# A nanobody against an alphaproteobacterial transcriptional regulatory protein

The surface this nanobody covers is mostly helical, with a greasy patch of leucine, phenylalanine and isoleucine, an aspartate at one edge, and a neighboring stretch rich in basic residues. It belongs to a transcriptional regulatory protein from Alphaproteobacteria, and the sequence may be just one domain. The structures and binding outcomes described here are all computational predictions, not measurements.

Target: MSRLIALMRERHAENLSLDQLAGLAGLTSFQLIGLFKRTVGLTPHAYLVHIRLNAACHFLRRGHSLADSALAAGFCDQAALNKHFRRCYGITPLQFAQAVRAG

Starting nanobody: EVQLVESGGGLVQPGGSLRLSCAASGSISSINGMAWYRQAPGKGRELVAGIESYDSINYADSVKGRFTISRDNAKNTLYLQMNSLRPEDTAVYYCAFILRDREYGNYEIYWGQGTLVTVSS

The two are predicted to dock like this:
Amino acid sequence: MSRLIALMRERHAENLSLDQLAGLAGLTSFQLIGLFKRTVGLTPHAYLVHIRLNAACHFLRRGHSLADSALAAGFCDQAALNKHFRRCYGITPLQFAQAVRAG
Amino acid sequence: EVQLVESGGGLVQPGGSLRLSCAASGSISSINGMAWYRQAPGKGRELVAGIESYDSINYADSVKGRFTISRDNAKNTLYLQMNSLRPEDTAVYYCAFILRDREYGNYEIYWGQGTLVTVSS
Repeated sequence: MSRLIALMRERHAENLSLDQLAGLAGLTSFQLIGLFKRTVGLTPHAYLVHIRLNAACHFLRRGHSLADSALAAGFCDQAALNKHFRRCYGITPLQFAQAVRAG
Repeated sequence: EVQLVESGGGLVQPGGSLRLSCAASGSISSINGMAWYRQAPGKGRELVAGIESYDSINYADSVKGRFTISRDNAKNTLYLQMNSLRPEDTAVYYCAFILRDREYGNYEIYWGQGTLVTVSS
């Protein structure tokens, strides 16, 4: 479990399929989802989104554009970043970037 | 919402056969896995047979050669042909689908309500 999470953090920008994650863990896809929910409280891909959002925040603080930050974090485009960022943090990536750069 | 409805359970004598069906209804996105599980009284839920991505099929050792899992993609229906049934196969059988949420891309397991299979003289 902890080794899989470490790999997900290291390779967060890659397109990690459910099959690939399950295979790395030596589990079926059903077992993987169940284990993640019991231990992390999220599905594997919901957790991957949180890792990617943290990475996007890092790039935004360093002054990268919204589009570059989305791609570097592992989102397919800026729209995907905006959607997940708003759902998880309640503000847009632009609002976040403006707030951290103003200080 | 997605609903899974099992059918085909019942009472059968040892050596008999049953065919279980599981029909998925509602707004179906991509299906990333399908399986039959069973739960006997006083026991945990166990895998019987599953279809993973790329049509990889697996069976529990206890049912190999007797049970056959199959699917009809056009109808979003999963089947389990159970032959040479034994009293030890008595359980509530559940189907399960892994579906990907179109809105946020999460993979979730959806369970049916279960269908009882009783194998008894």

Numbering runs sequentially along each chain, not by an antibody scheme, and all replacements are in the nanobody. At the start, its Ala35, Tyr37, Ala96, Ile98 and Ile109 gather around target Phe30. CDR2 lies by target Asp19 and Ser29, while CDR3 reaches to target His45, Lys83, His84 and Arg87. Each mutant is built on, and compared with, the best design so far.

## Tyr54→Ala, Phe97→Tyr and Ile98→Val

Tyr54 of CDR2 grazes target Asp19. In CDR3, Phe97 brushes target Phe30, and Ile98 nestles among target Leu18, Ser29, Phe30 and Ile33. The calculation strongly disfavors this mutant and cannot place it reliably on the target. Shortening Ile98 may leave a gap in the greasy patch, though the other replacements could also be responsible.

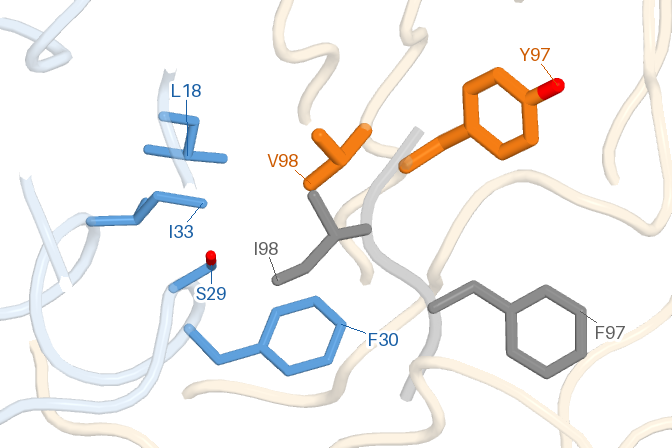
Ile98→Val and Phe97→Tyr beside target Leu18, Ser29, Phe30 and Ile33, with old side chains gray, new ones orange and target residues blue. These views use one predicted model apiece and draw its polar contacts as dashes; a bond that most other predictions lack is treated as absent in the text.

## Gly33→Trp, Ile98→Met and Tyr107→Asn

Gly33 of CDR1 skims target Phe30, Ile98 fills the greasy patch, and Tyr107 of CDR3 leans on target Leu18 and His45. This combination scores far below the starting design, with no trustworthy binding mode. Tryptophan may be too large for the glycine's place, and methionine may fit less snugly than branched isoleucine.

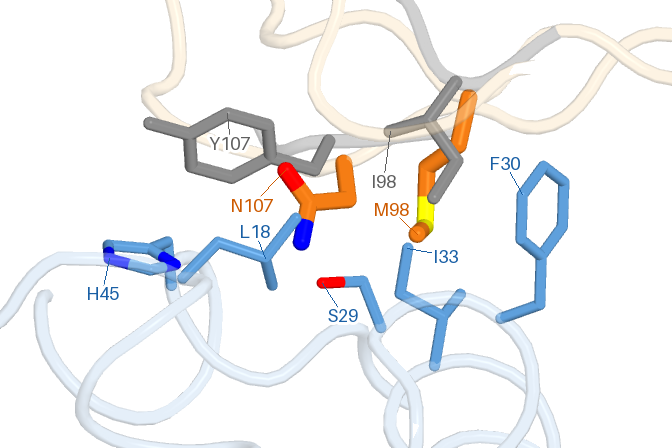
Ile98→Met and Tyr107→Asn, laid onto the earlier design's pose, with target Leu18, Ser29, Phe30, Ile33 and His45.

## Tyr107→Glu and Glu108→Asp

Next to Tyr107 and its contacts with target Leu18 and His45, Glu108 forms a salt bridge to target Lys37. The mutant is predicted to bind more weakly.

The nanobody shifts. Glu107 lies against target Leu18 and hydrogen-bonds to its backbone, while Asp108 meets target His45 instead of Lys37. Nanobody Glu52 gains contact with target Phe30, but Ala96 loses it, and Glu103 and Tyr104 let go of target Lys83 and Arg87, respectively. Perhaps the shorter aspartate cannot hold the bridge that steadied the loop.

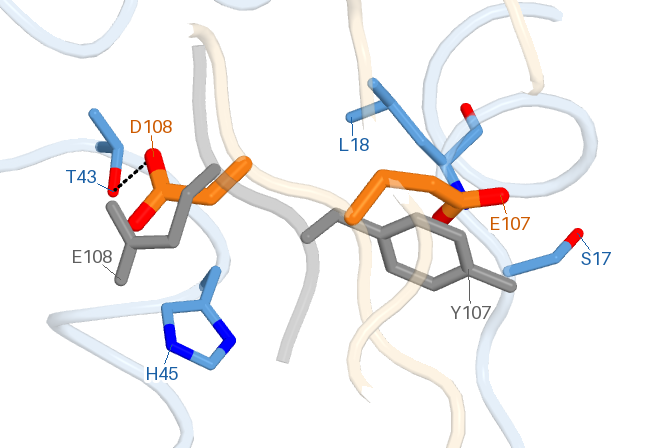
Tyr107→Glu and Glu108→Asp, with the old binder laid onto the new pose, near target Ser17, Leu18, Thr43 and His45.

## Asn106→Asp and Tyr107→Glu

Asn106 of CDR3 touches target Ala46 and hydrogen-bonds to its backbone; Tyr107 still rests on target Leu18 and His45. The calculation favors this pair, and both replacements are carried forward.

Asp106 forms a salt bridge with target Arg87, Glu107 keeps contact with target Leu18, and nanobody Tyr104 gains a backbone hydrogen bond to target His45. An acid facing this basic stretch is a plausible source of the gain. Glu107 also appeared in the previous mutant, so its effect seems to depend on its partner.

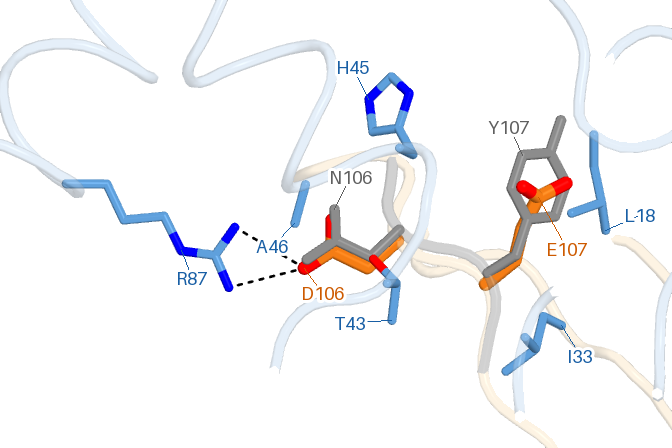
Tyr107→Glu and Asn106→Asp among target Leu18, Ile33, Thr43, His45, Ala46 and Arg87.

## Tyr104→Asp and Gly105→Asp

Besides its backbone bond to target His45, Tyr104 spreads its ring across target Lys83, His84 and Arg87. Gly105 just reaches His45. With aspartate at both positions, predicted binding is much weaker.

Asp104 and Asp105 make backbone hydrogen bonds to target Arg87 and His45, respectively, but the ring's packing is gone. Nanobody Asp106 trades its salt bridge for a hydrogen bond to target Thr43, and Glu103 loses its backbone bond to target Lys83. Extra negative charge apparently cannot make up for lost shape.

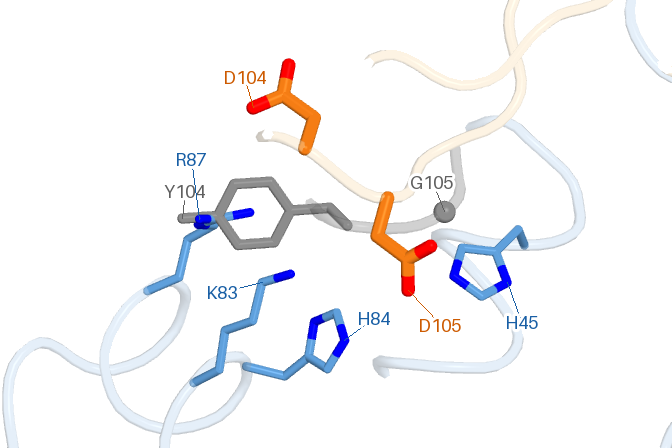
Tyr104→Asp and Gly105→Asp with target His45, Lys83, His84 and Arg87.

## Glu52→Ser, Gly105→Asn and Glu107→Val

Glu52 of CDR2 lies against target Thr28 and Ser29 and hydrogen-bonds to Ser29, though it sits near the like charge of target Asp19. Gly105 borders target His45, and Glu107 touches target Leu18. The mutant scores far below the best design so far, and no dependable complex emerges. Serine removes the repulsion but may be too short to keep the bonds to Ser29; either CDR3 change could also matter.

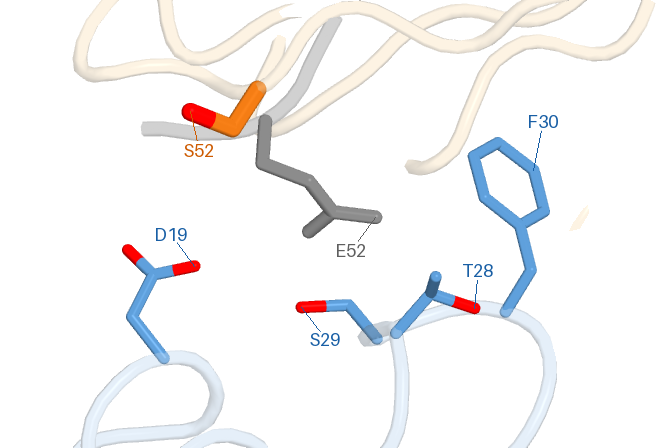
Glu52→Ser, laid onto the earlier design's pose, near target Asp19, Thr28, Ser29 and Phe30.

## Gly33→His and Tyr104→Arg

Gly33 has only slight contact with target Phe30, whereas Tyr104 covers target Lys83, His84 and Arg87. Together these replacements are predicted to be harmful.

His33 hydrogen-bonds to target Asp19 and Ser29 and fits against Ser29 and Phe30. Arg104, however, puts a positive charge beside target Arg87, and the Asp106 salt bridge disappears. The losses in CDR3 probably outweigh whatever the histidine adds.

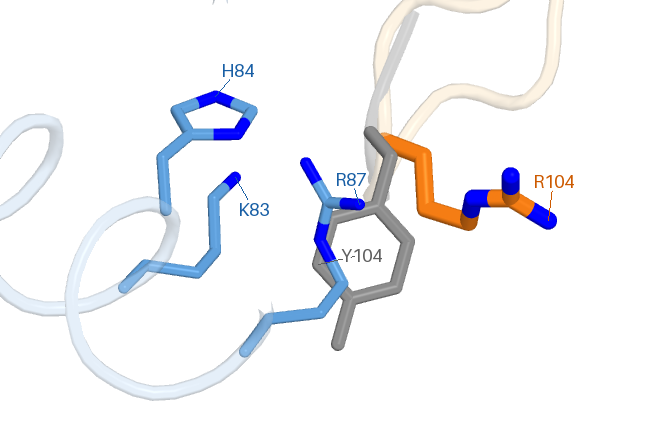
Tyr104→Arg facing target Lys83, His84 and Arg87.

## Glu52→Tyr, Asn58→Lys and Asp106→Ile

Glu52 bonds to target Ser29, Asn58 of CDR2 grazes target Thr28, and Asp106 pairs with target Arg87. This mutant is heavily disfavored by the calculation, which finds no convincing placement for it. Isoleucine cannot form a salt bridge and tyrosine may crowd Ser29, so separate polar anchors could be failing at once.

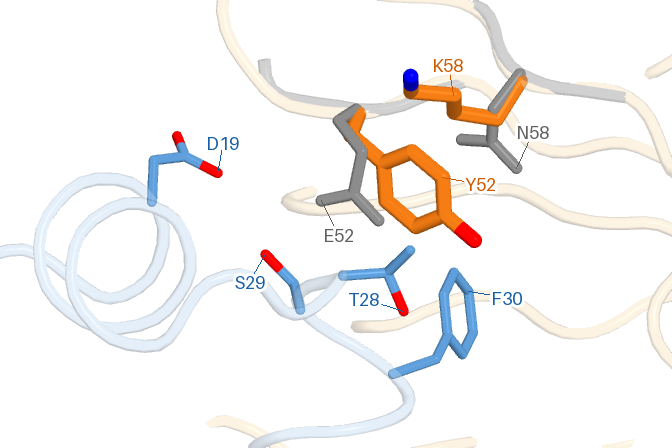
Glu52→Tyr and Asn58→Lys, laid onto the earlier design's pose, with target Asp19, Thr28, Ser29 and Phe30.

## Asn32→Leu, Tyr54→Asn and Arg100→Gln

These residues lie in CDR1, CDR2 and CDR3, respectively, and none has a persistent target contact in the best design so far. The mutant is predicted to bind more tightly, and all three replacements are kept.

Leu32 settles against target Leu18, Asn54 touches and hydrogen-bonds to target Asp19, and Gln100 skims target His45. Elsewhere in the nanobody, Tyr37 rests on target Phe30, Glu107 reaches target Ile33 and bonds to Thr43, and Glu52 is no longer close to Asp19. A hydrocarbon beside a leucine and a hydrogen-bond donor beside an aspartate both make chemical sense, but the credit cannot be divided.

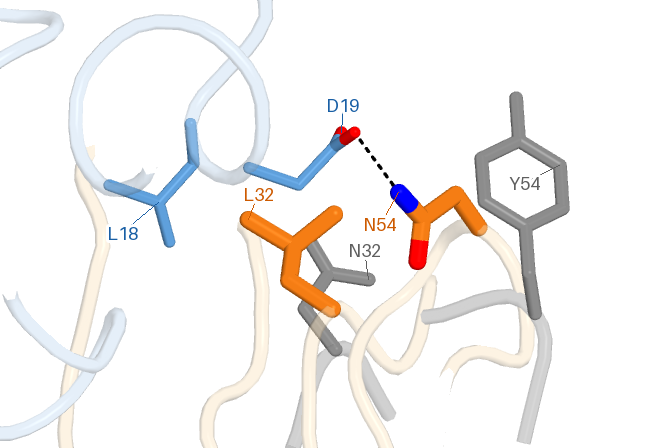
Tyr54→Asn and Asn32→Leu next to target Leu18 and Asp19.

## Met34→Trp and Tyr104→Gln

Met34 of CDR1 is at the fringe of target Phe30, and Tyr104 lies across target Lys83, His84 and Arg87. The result scores below the best design so far.

Trp34 makes no more contact than methionine did. Gln104 keeps the backbone bond to target His45 and touches Arg87, but leaves Lys83 and His84 uncovered, and the Asp106 salt bridge breaks. The tyrosine ring may help hold Arg87 where the aspartate can reach it.

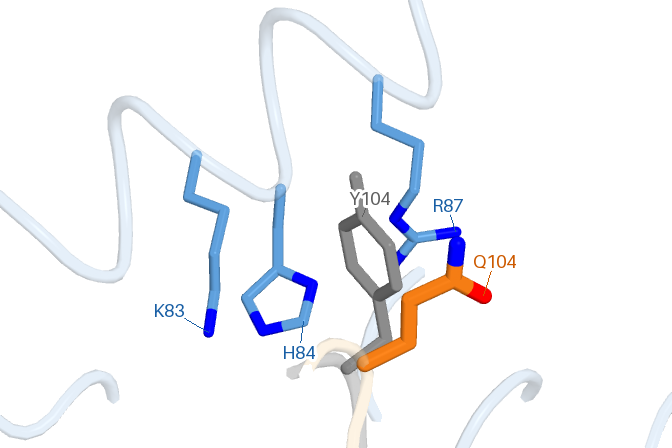
Tyr104→Gln beside target Lys83, His84 and Arg87.

## Asn58→Tyr, Tyr104→Asn and Gly105→Tyr

Asn58 and Gly105 lightly touch target Thr28 and His45, respectively, while Tyr104 covers the basic stretch. Binding is predicted to be far weaker.

Tyr58 rests on target Thr28 and Tyr105 on target Val49 and His84, but Asn104 hardly reaches Arg87, and Asp106 again loses its bridge. A ring one position along seems a poor substitute, and the loop may also need glycine's flexibility.

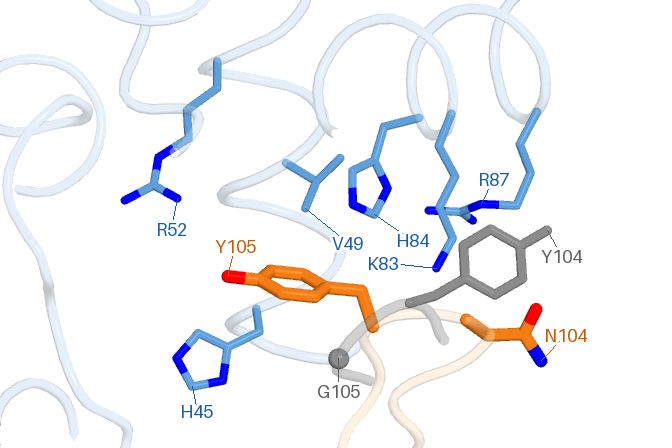
Tyr104→Asn and Gly105→Tyr with target His45, Val49, Arg52, Lys83, His84 and Arg87.

## Leu32→Ile and Ile98→Leu

Leu32 contacts target Leu18, and Ile98 sits among target Leu18, Ser29, Phe30 and Ile33. The calculation disfavors this exchange of isomers.

Both new residues keep the same partners, although nanobody Tyr37 loses its contact with Phe30. The contacts explain little here; the position of the side-chain branch may matter in a closely fitted patch.

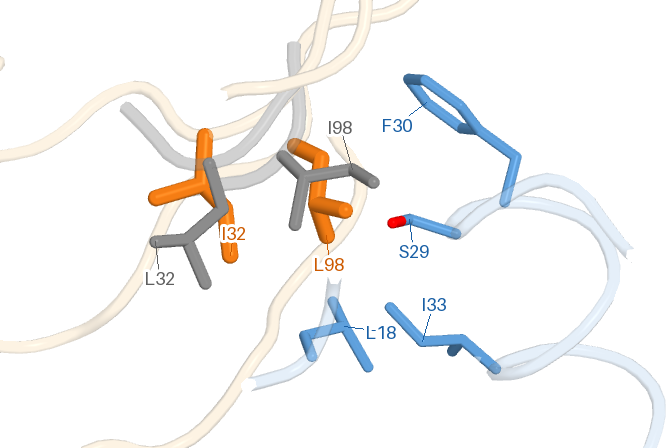
Ile98→Leu and Leu32→Ile against target Leu18, Ser29, Phe30 and Ile33.

## Gly33→Ala and Asp106→Ser

Gly33 borders target Phe30, and Asp106 holds the salt bridge to target Arg87. The pair is predicted to be harmful.

The methyl group of Ala33 meets Phe30, but Ser106 only brushes target His45 and Arg87. Losing the charge pair is the likelier cost, though a preference for glycine at 33 cannot be excluded.

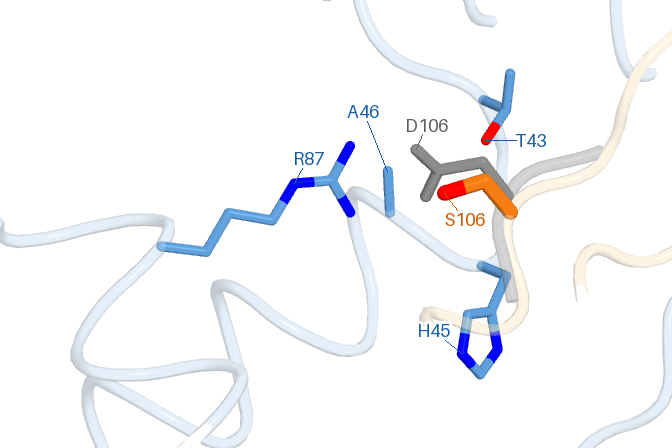
Asp106→Ser near target Thr43, His45, Ala46 and Arg87.

## Ser53→Glu and Gly105→Asp

Ser53 of CDR2 hydrogen-bonds to target Asp19, and Gly105 sits at the edge of target His45. This mutant scores far below the best design so far.

Glu53 confronts Asp19 with a like charge, and Asp105 makes only glancing contacts with target His45, Ala46 and His84. Nanobody Asp106 picks up target Thr43, but Tyr104 loses its hold on His45, Lys83 and His84. Repulsion in CDR2 and a disturbed CDR3 probably both contribute.

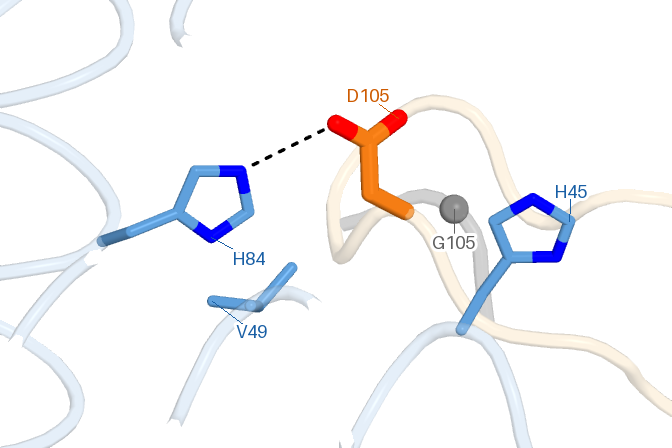
Gly105→Asp beside target His45, Val49 and His84.

## Ser53→Asp, Tyr104→Glu and Ile109→Val

Ser53 bonds to target Asp19, Tyr104 covers target Lys83, His84 and Arg87, and Ile109 of CDR3 lies against target Phe30 and Ile33. The calculation weighs heavily against this mutant.

Val109 keeps its partners, but Asp53 brings negative charge up to Asp19. Glu104 forms a salt bridge with Arg87 while Asp106 loses its own. The bridge has merely moved, which seems too little to pay for the missing ring and the new repulsion.

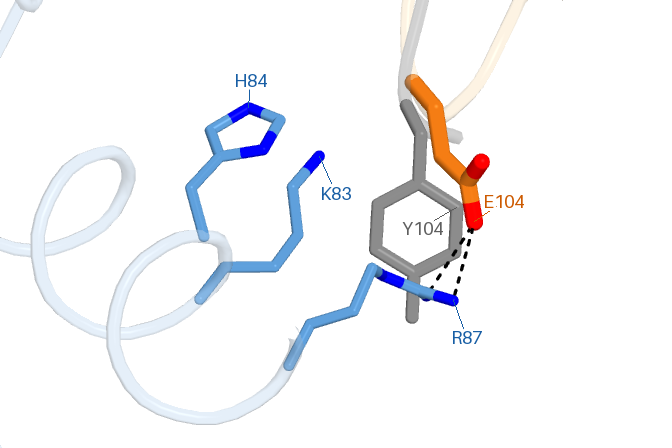
Tyr104→Glu with target Lys83, His84 and Arg87.

## Tyr104→Asp and Asp106→Asn

Tyr104 and Asp106 share target Arg87, one by packing and the other by charge. The mutant is predicted to bind more weakly.

Asp104 takes over the salt bridge, and Asn106 bonds to target His45 and touches Ala46. Packing against target Lys83 and His84 is lost, as is that of nanobody Glu107 against target Thr43. An acid at 104 apparently offers less than a ring there with an acid at 106.

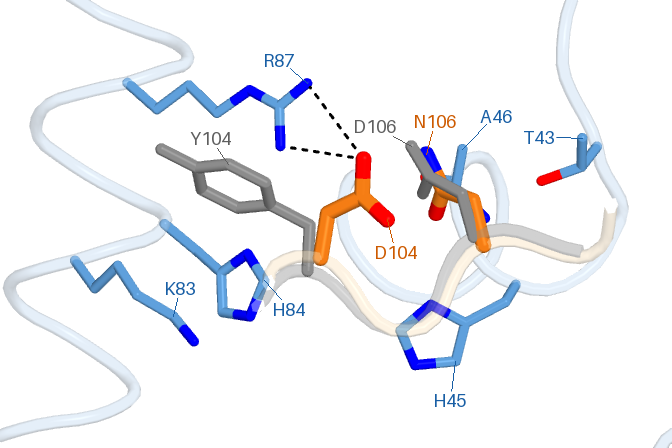
Tyr104→Asp and Asp106→Asn among target Thr43, His45, Ala46, Lys83, His84 and Arg87.

## Ser53→Met and Glu103→Pro

Ser53 hydrogen-bonds to target Asp19, and Glu103 of CDR3 makes a backbone hydrogen bond to target Lys83. These replacements are predicted to be very harmful.

Met53 lies against Asp19 without bonding to it, Pro103 scarcely reaches Lys83, and the Asp106 salt bridge is lost. Methionine is a poor partner for a carboxylate, and proline's restricted backbone may reshape the loop.

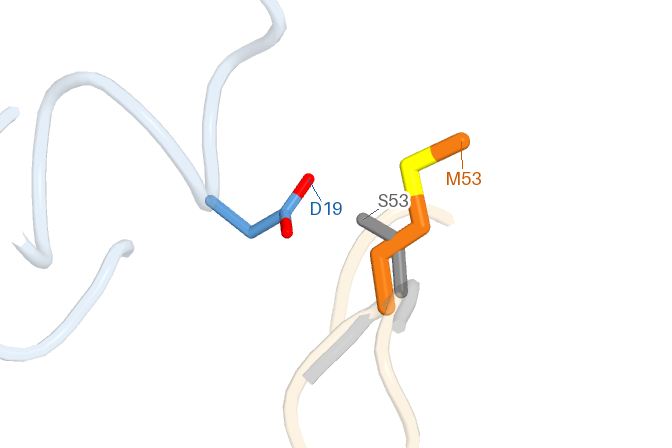
Ser53→Met next to target Asp19.

## The overall best design

The best design carries Asn32→Leu, Tyr54→Asn, Arg100→Gln, Asn106→Asp and Tyr107→Glu. It scores far above the starting nanobody, and its interface is predicted with confidence.

Final nanobody: EVQLVESGGGLVQPGGSLRLSCAASGSISSILGMAWYRQAPGKGRELVAGIESNDSINYADSVKGRFTISRDNAKNTLYLQMNSLRPEDTAVYYCAFILQDREYGDEEIYWGQGTLVTVSS

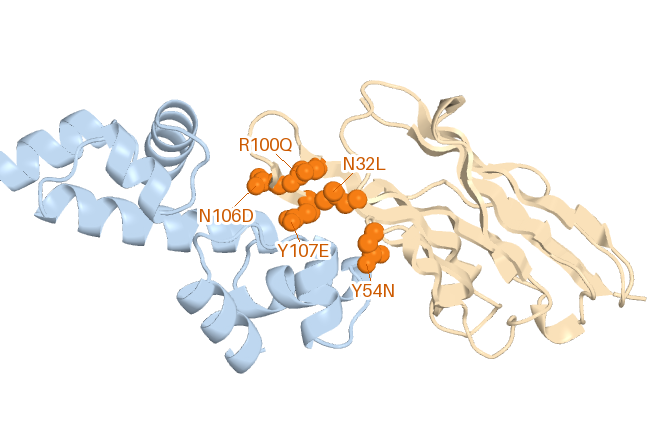
The whole final complex, with the target pale blue, the binder pale orange and the side chains that differ from the start as orange spheres.

## What this target wants from a binder

Every mutant combines replacements, so these preferences are inferred from recurring patterns. Over target Leu18, Phe30 and Ile33, the predictions favor closely fitted hydrophobic side chains: the nanobody's Ile98 at the center, with Leu32, Ala35, Tyr37, Ala96 and Ile109 around it. Even mutants with conservative changes at 98 score lower.

At target Asp19, they favor small neutral hydrogen-bond donors, Ser53 and Asn54, with Glu52 bonding to neighboring target Ser29. Along the basic stretch, they favor the Tyr104 ring across target Lys83, His84 and Arg87, together with Asp106 paired to Arg87. Glu103 adds a backbone bond to Lys83, and Glu107 bonds to target Thr43 and the backbone of His45.

The predictions argue against an acid or methionine at 53, a positive charge facing Arg87, proline at 103, and giving up the ring at 104 or the charge at 106. They also favor keeping glycine at 33 and 105, where added side chains can make new contacts but appear only in lower-scoring mutants.